Mutating a nanobody against an archaeal tRNA intron endonuclease domain

The target is a tRNA intron endonuclease catalytic domain-containing protein from Candidatus Marsarchaeota: MSSTLKDFWSIYSIYADLTDQGKKVAYDDELGCILQIKGEKRGYVPLSYDRPLTLKALVEKAKKLEELGWIAVLAIVDEHGTVTYYSVNTRPPSLELLN

The starting binder is a nanobody of 125 residues: EVQLVESGGGLVQPGGSLRLSCAASGFTLSNSFMAWFRQAPGKEREGVSGITSDGLLIYYADSVKGRFTISSDNAKNTVYLQMNSLRPEDTAVYYCARLTKTKDSSGRYTRADYWGKGTLVTVSS

The site is a helical face of the target bearing Leu5, Phe8, Trp9, Tyr12 and Tyr15, with acidic Asp17 and Asp20 at one end and a strand carrying Tyr27 alongside. The binder's CDR1 lies over Phe8 and Tyr12, CDR2 meets Tyr15 and the strand, and CDR3 reaches from Trp9 to Asp17. Both chains are numbered sequentially, without an antibody scheme. All structures and binding effects here, however plausible, are predictions rather than measurements.

In round 1, with Thr100Asp introduced, the binder's predicted affinity rises. This CDR3 residue hydrogen-bonds to target Tyr12 through its backbone both before and after, so the contacts do not explain why aspartate helps, although binder Tyr109 newly rests against target Asp17. The variant becomes the running best.

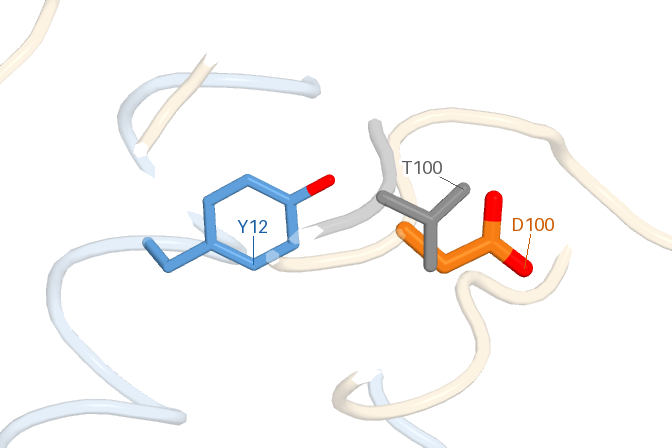
Thr100Asp beside target Tyr12, with the old side chain gray, the new one orange and target residues blue. Only one of the repeated predictions is pictured each time, with dashes for its possible hydrogen bonds; the discussion ignores those that don't recur across predictions.

In round 2, the predicted outcome of Arg111Ile is a loss of engagement. Either side chain lies against target Trp9, but elsewhere in CDR3, Lys103 loses its salt bridge to target Asp17 and Tyr109 its hydrogen bonds to the target backbone. The β-branched isoleucine may disturb the loop. Arg111 stays.

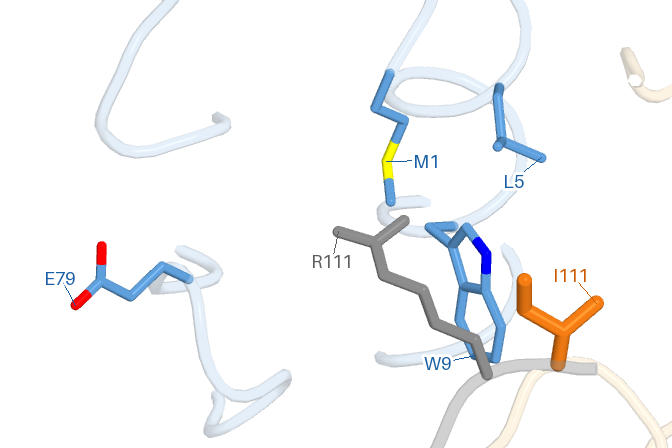
Arg111Ile with target Leu5, Trp9 and Glu79.

In round 3, the Arg111Gln + Ala112Tyr variant far outperforms the running best in predicted binding. Gln111 still covers target Trp9, while Tyr112 grazes it where alanine made no steady contact. The binder shifts: its Gly47 forms a backbone hydrogen bond with target Ser3, and its Thr52 and Leu57 take up target Tyr12 as residues 99 to 101 give up contacts there. This reseating may explain the gain, which cannot be assigned to either mutation alone. Both are carried forward.

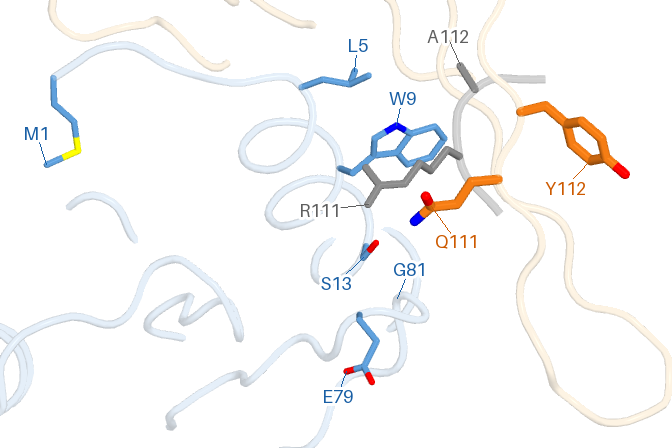
Arg111Gln + Ala112Tyr with target Leu5, Trp9 and Ser13.

In round 4, with Leu56Ile + Asp100Glu applied, binding is presumably reduced. Leu56 in CDR2 nestles against target Tyr15, Lys24 and Ala26 and makes a backbone hydrogen bond with target Tyr27. Isoleucine, branching closer to the backbone, retains only Tyr15. Position 100 merely brushes target Trp9 either way, making Ile56 the likelier cause. Neither is kept.

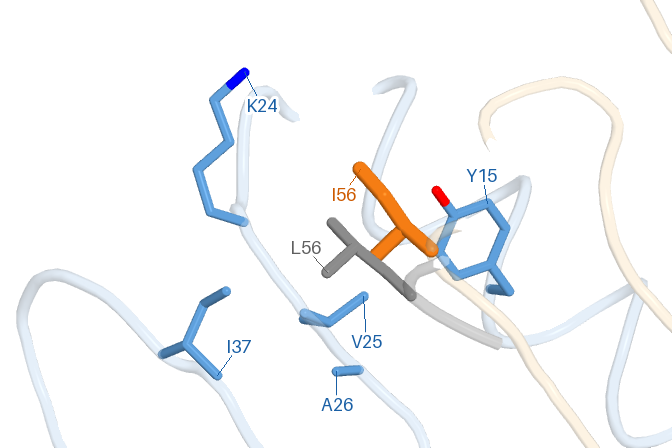
Leu56Ile with target Tyr15, Lys24 and Ala26.

Round 5 is Leu56Val + Leu99Trp: predicted binding deteriorates sharply. Valine, like isoleucine, holds only target Tyr15. In CDR3, Trp99 keeps leucine's contacts with target Leu5 and Trp9 but loses target Phe8, as do binder Ala35 and Phe37. The indole may be too bulky for this cluster. Both leucines stay.

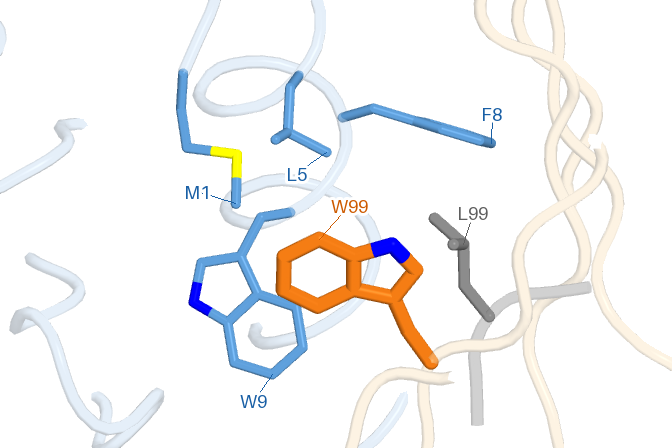
Leu99Trp with target Leu5, Phe8 and Trp9.

In round 6, with Gly50Tyr + Leu57Ala introduced, modelled affinity falls steeply. Tyr50 reaches target Phe8 and Ile11, where glycine hardly met Phe8. However, Leu57 spanned target Tyr12, Tyr15 and Tyr27, and alanine reaches only Tyr15. Lost aromatic packing, crowding by the new ring, or both could be responsible. The pair is dropped.

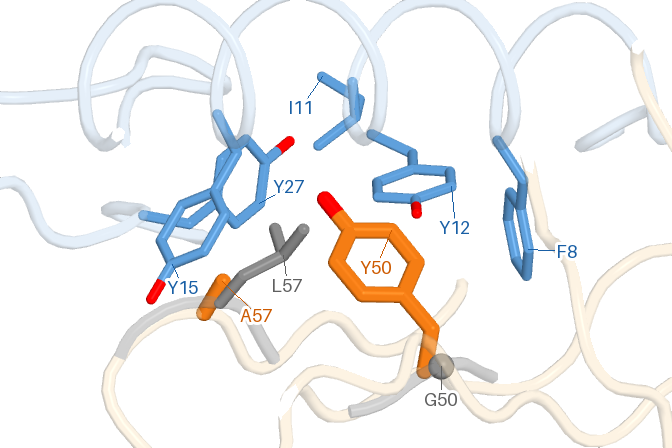
Gly50Tyr + Leu57Ala with target Phe8, Ile11, Tyr12, Tyr15 and Tyr27.

In round 7, the computed outcome of Asp113Glu is essentially no change. The longer CDR3 side chain turns glancing contacts with target Leu5 and Trp9 into firm ones and hydrogen-bonds to Trp9. The cost of ordering and desolvating a glutamate may cancel that benefit. Asp113 stays.

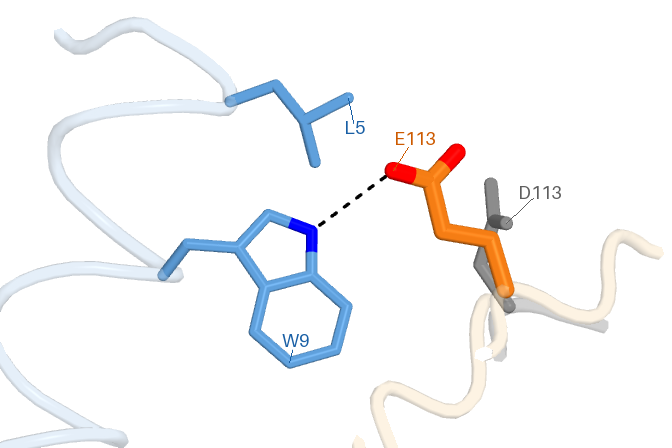
Asp113Glu with target Leu5 and Trp9.

In round 8, the Phe33His + Leu57Thr variant falls far short of the running best in predicted binding. Phe33 in CDR1 covers target Phe8, Ile11 and Tyr12, whereas histidine touches Tyr12 and Tyr15. Thr57 hydrogen-bonds to the backbone of target Tyr27 but gives up Tyr12. Smaller polar residues appear to suit this hydrophobic surface poorly, and both are discarded.

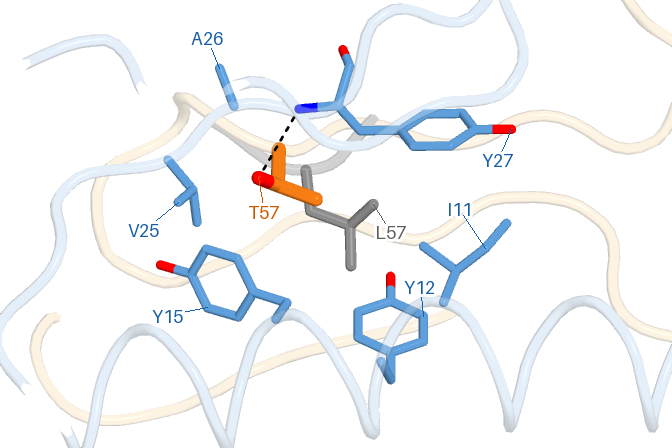
Leu57Thr with target Tyr12, Tyr15 and Tyr27.

In round 9, with Lys101Tyr + Tyr109Phe applied, binding is presumably maintained. Tyr101 gives up lysine's hydrogen bonds to target Ser13 and Gly81 but makes one to target Asp20, replacing the bond lost with the Tyr109 hydroxyl. Phe109 settles against target Ser13 and Gly81, and binder Lys103 pairs with target Asp17 and Asp20. The exchanges seem to balance, and the running best stands.

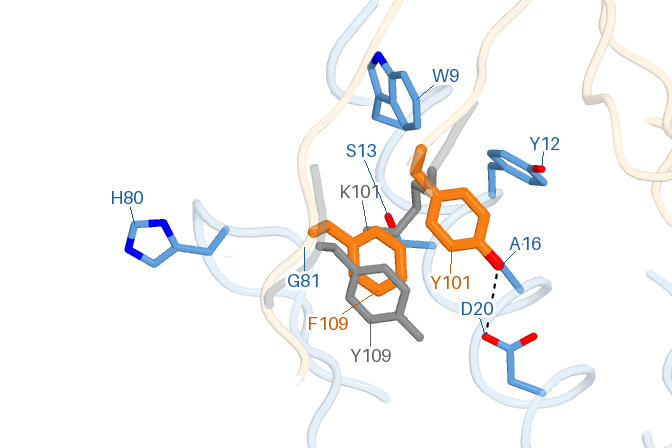
Lys101Tyr + Tyr109Phe with target Ser13, Asp20 and Gly81.

Round 10 is Asp100Thr + Lys101Arg: predicted binding improves. The restored Thr100 only skims target Trp9 and Tyr12. Arg101 leaves lysine's position by target Trp9, Tyr12 and Ser13 to lie on Ala16 and form a salt bridge with Asp20. A guanidinium group suits this acidic patch, though removing the charge at position 100 may also contribute. This is the new running best.

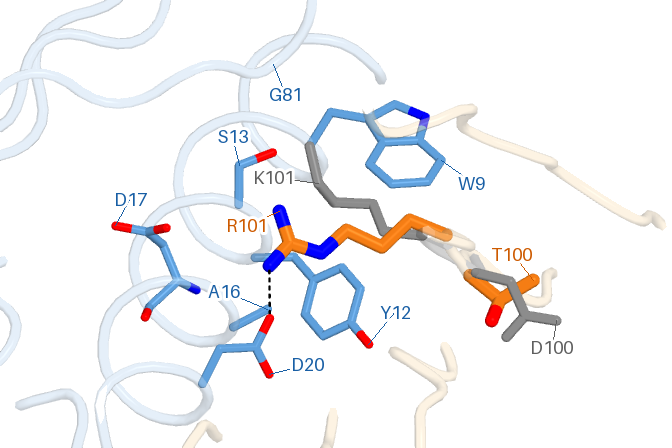
Asp100Thr + Lys101Arg with target Tyr12, Ser13, Ala16 and Asp20.

In round 11, with Phe33Tyr + Asp54Phe introduced, predicted affinity drops markedly. Tyr33 keeps target Phe8 and Tyr12 but loses Ile11. In CDR2, Asp54 hydrogen-bonded to target Tyr15, whereas phenylalanine cannot accept that bond and finds no lasting partner. Neither mutation is retained.

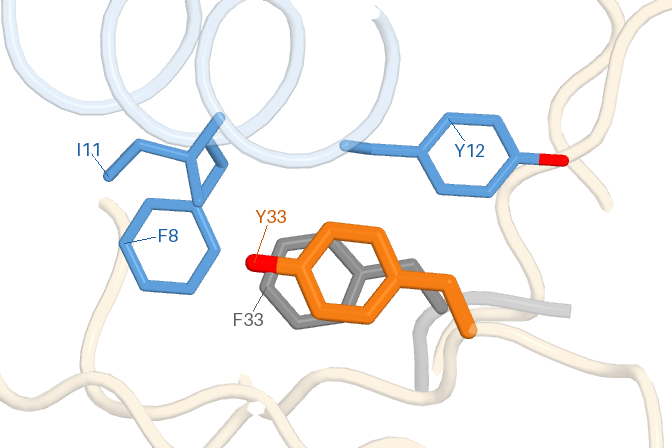
Phe33Tyr with target Phe8, Ile11 and Tyr12.

In round 12, the modelled outcome of Asp54Ile + Tyr59Ile is weaker engagement. Ile59 in CDR2 preserves tyrosine's contacts with target Phe8 and Tyr27 and adds Met1. Ile54 forfeits the hydrogen bond to target Tyr15 and makes no steady contact, again casting suspicion on position 54. The pair is set aside.

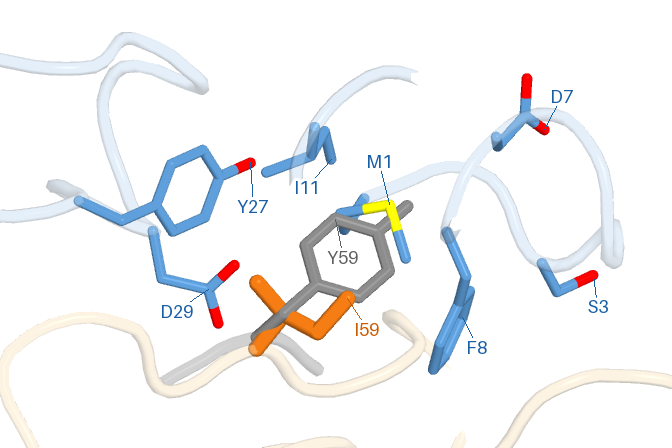
Tyr59Ile with target Met1, Phe8 and Tyr27.

In round 13, the Leu56Gly + Tyr59Asp variant is predicted to underperform the running best. Glycine keeps the backbone bond to target Tyr27 but has no side chain for Tyr15, Lys24 and Ala26. Asp59 still meets target Phe8 and Tyr27 and adds a salt bridge to Lys6, apparently without compensating. Both are dropped.

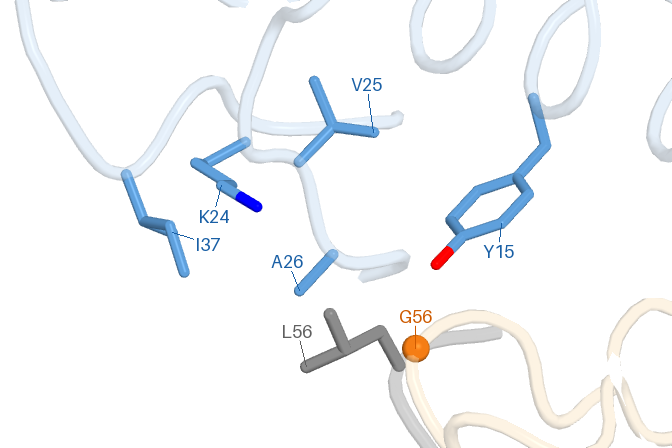
Leu56Gly with target Tyr15, Lys24 and Ala26.

In round 14, with Phe33Tyr + Tyr59Phe applied, binding is expected to stay about level. Tyr33 loses target Ile11 but hydrogen-bonds to the backbone of Phe8, while Phe59 adds target Ile11 to its Phe8 and Tyr27 contacts. Tyr33 is thus tolerated, at least with this partner, which points toward Phe54 in round 11. The running best is unchanged.

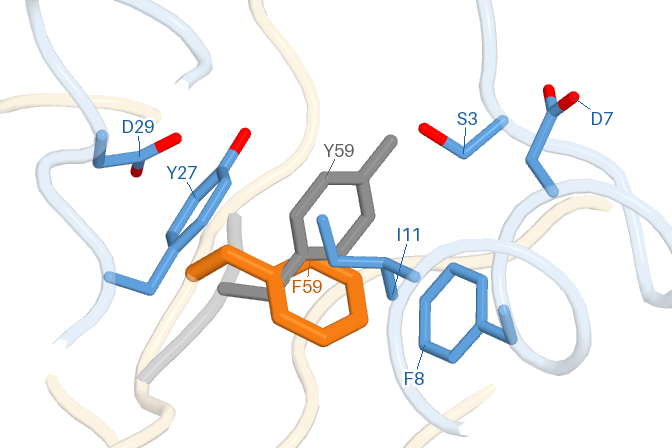
Tyr59Phe with target Phe8, Ile11 and Tyr27.

Round 15 is Phe33Tyr + Gln111Arg: computed binding worsens greatly. Tyr33 again loses target Ile11, and Arg111 lies on target Trp9 as glutamine did. Binder Asn31 and Trp115 lose target Tyr12 and Leu5, respectively. Round 14 makes arginine the stronger suspect, though its own contacts do not show why. Neither mutation is kept.

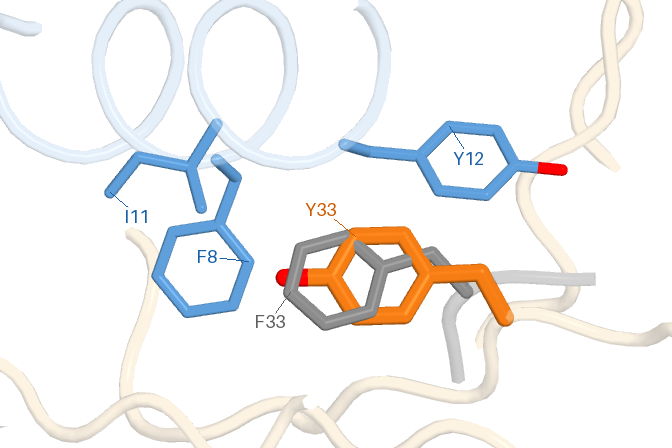
Phe33Tyr with target Phe8, Ile11 and Tyr12.

In round 16, with Asp54Tyr + Thr100Leu introduced, predicted affinity falls substantially. Leu100, like threonine, only skims target Trp9 and Tyr12. Tyr54 loses the bond to target Tyr15, and neighboring binder Leu56 slips off target Lys24 and Ala26, suggesting that aspartate also helps seat CDR2. Both are discarded.

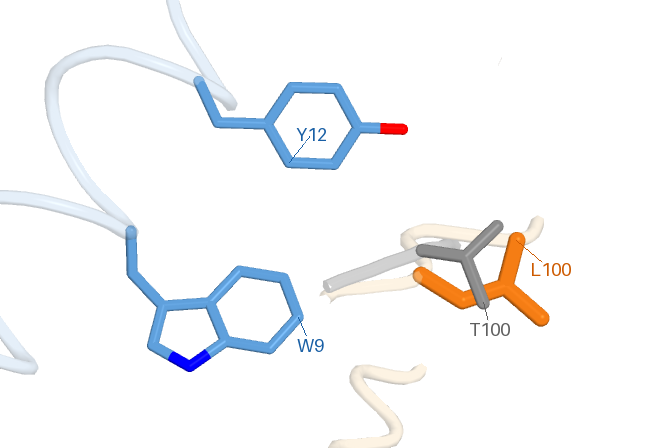
Thr100Leu with target Trp9 and Tyr12.

In round 17, the predicted outcome of Asp54Val + Tyr112Phe is a loss. Phe112 engages target Leu5, Phe8 and Trp9, where tyrosine only grazed Trp9, but Val54 abandons target Tyr15. The missing hydrogen bond may outweigh the added packing, leaving the value of Phe112 unresolved. The running best stands.

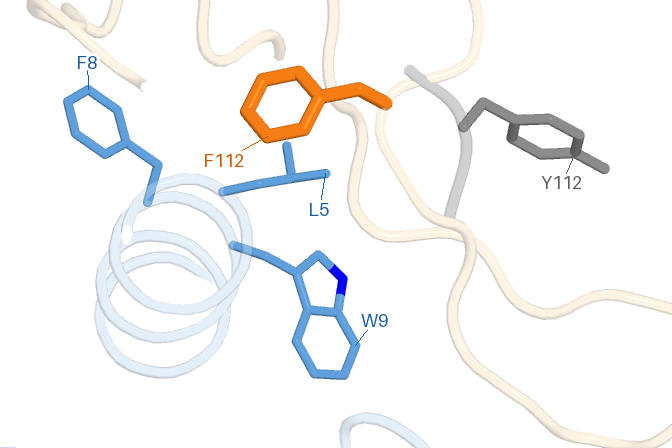
Tyr112Phe with target Leu5, Phe8 and Trp9.

In round 18, the Asn31Val + Ile58Leu variant trails the running best in modelled binding. Val31 in CDR1 keeps the backbone bond to target Tyr12 and adds Ala16, while position 58 remains marginal beside target Tyr27. Binder Thr52 loses target Tyr12, and binder Leu56 loses target Tyr15 and Lys24, so a slight displacement of CDR2 may be the cause. Neither is adopted.

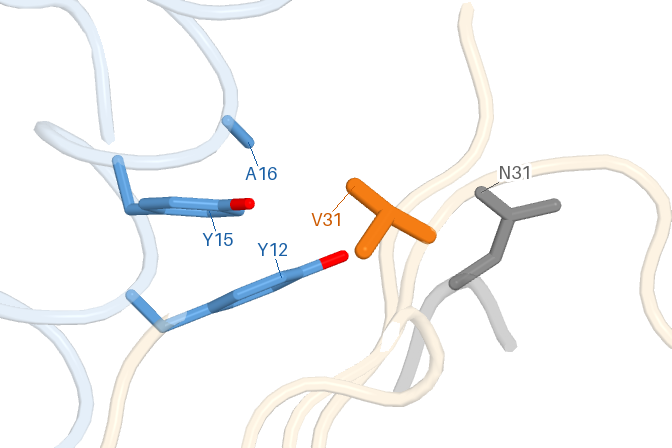
Asn31Val with target Tyr12, Tyr15 and Ala16.

The overall best comes from round 10. It carries Lys101Arg + Arg111Gln + Ala112Tyr, with position 100 back to threonine, and is predicted to bind far better than the starting nanobody, through a confidently modelled interface.

Its sequence is: EVQLVESGGGLVQPGGSLRLSCAASGFTLSNSFMAWFRQAPGKEREGVSGITSDGLLIYYADSVKGRFTISSDNAKNTVYLQMNSLRPEDTAVYYCARLTRTKDSSGRYTQYDYWGKGTLVTVSS

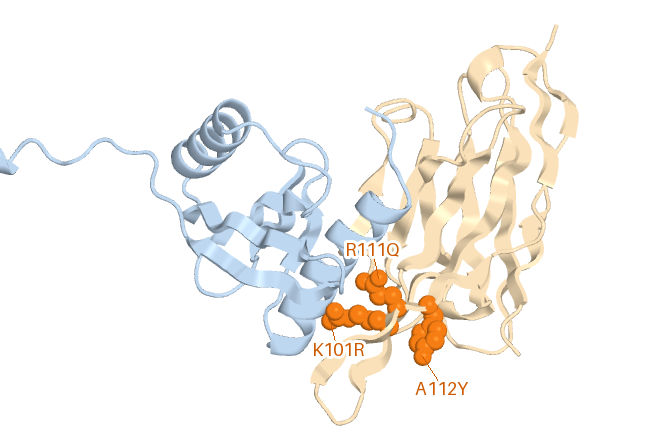
The final complex, with the target pale blue, the binder pale orange and side chains that differ from the start as orange spheres.

The predictions favor close hydrophobic cover for the target's helical face: an aromatic ring at binder position 33 over Phe8 and Tyr12, Phe37 and Leu99 against Leu5 and Phe8, and Leu57 among the three tyrosines. They favor Leu56 against the target strand, Asp54 hydrogen-bonded to target Tyr15, and Tyr or Phe at 59. In CDR3, they favor Arg101 and Tyr109 as partners for target Asp20, and Gln111 with Tyr112 beside target Trp9.

Because most mutations come in pairs, the cautions are inferences. The predictions argue against hydrophobic or aromatic replacements for Asp54, β-branched residues or glycine at 56, small residues at 57, and Arg or Ile at 111. His33 and added bulk at 50 or 99 are also suspect. New contacts appear to offer little when they come at the expense of these anchors.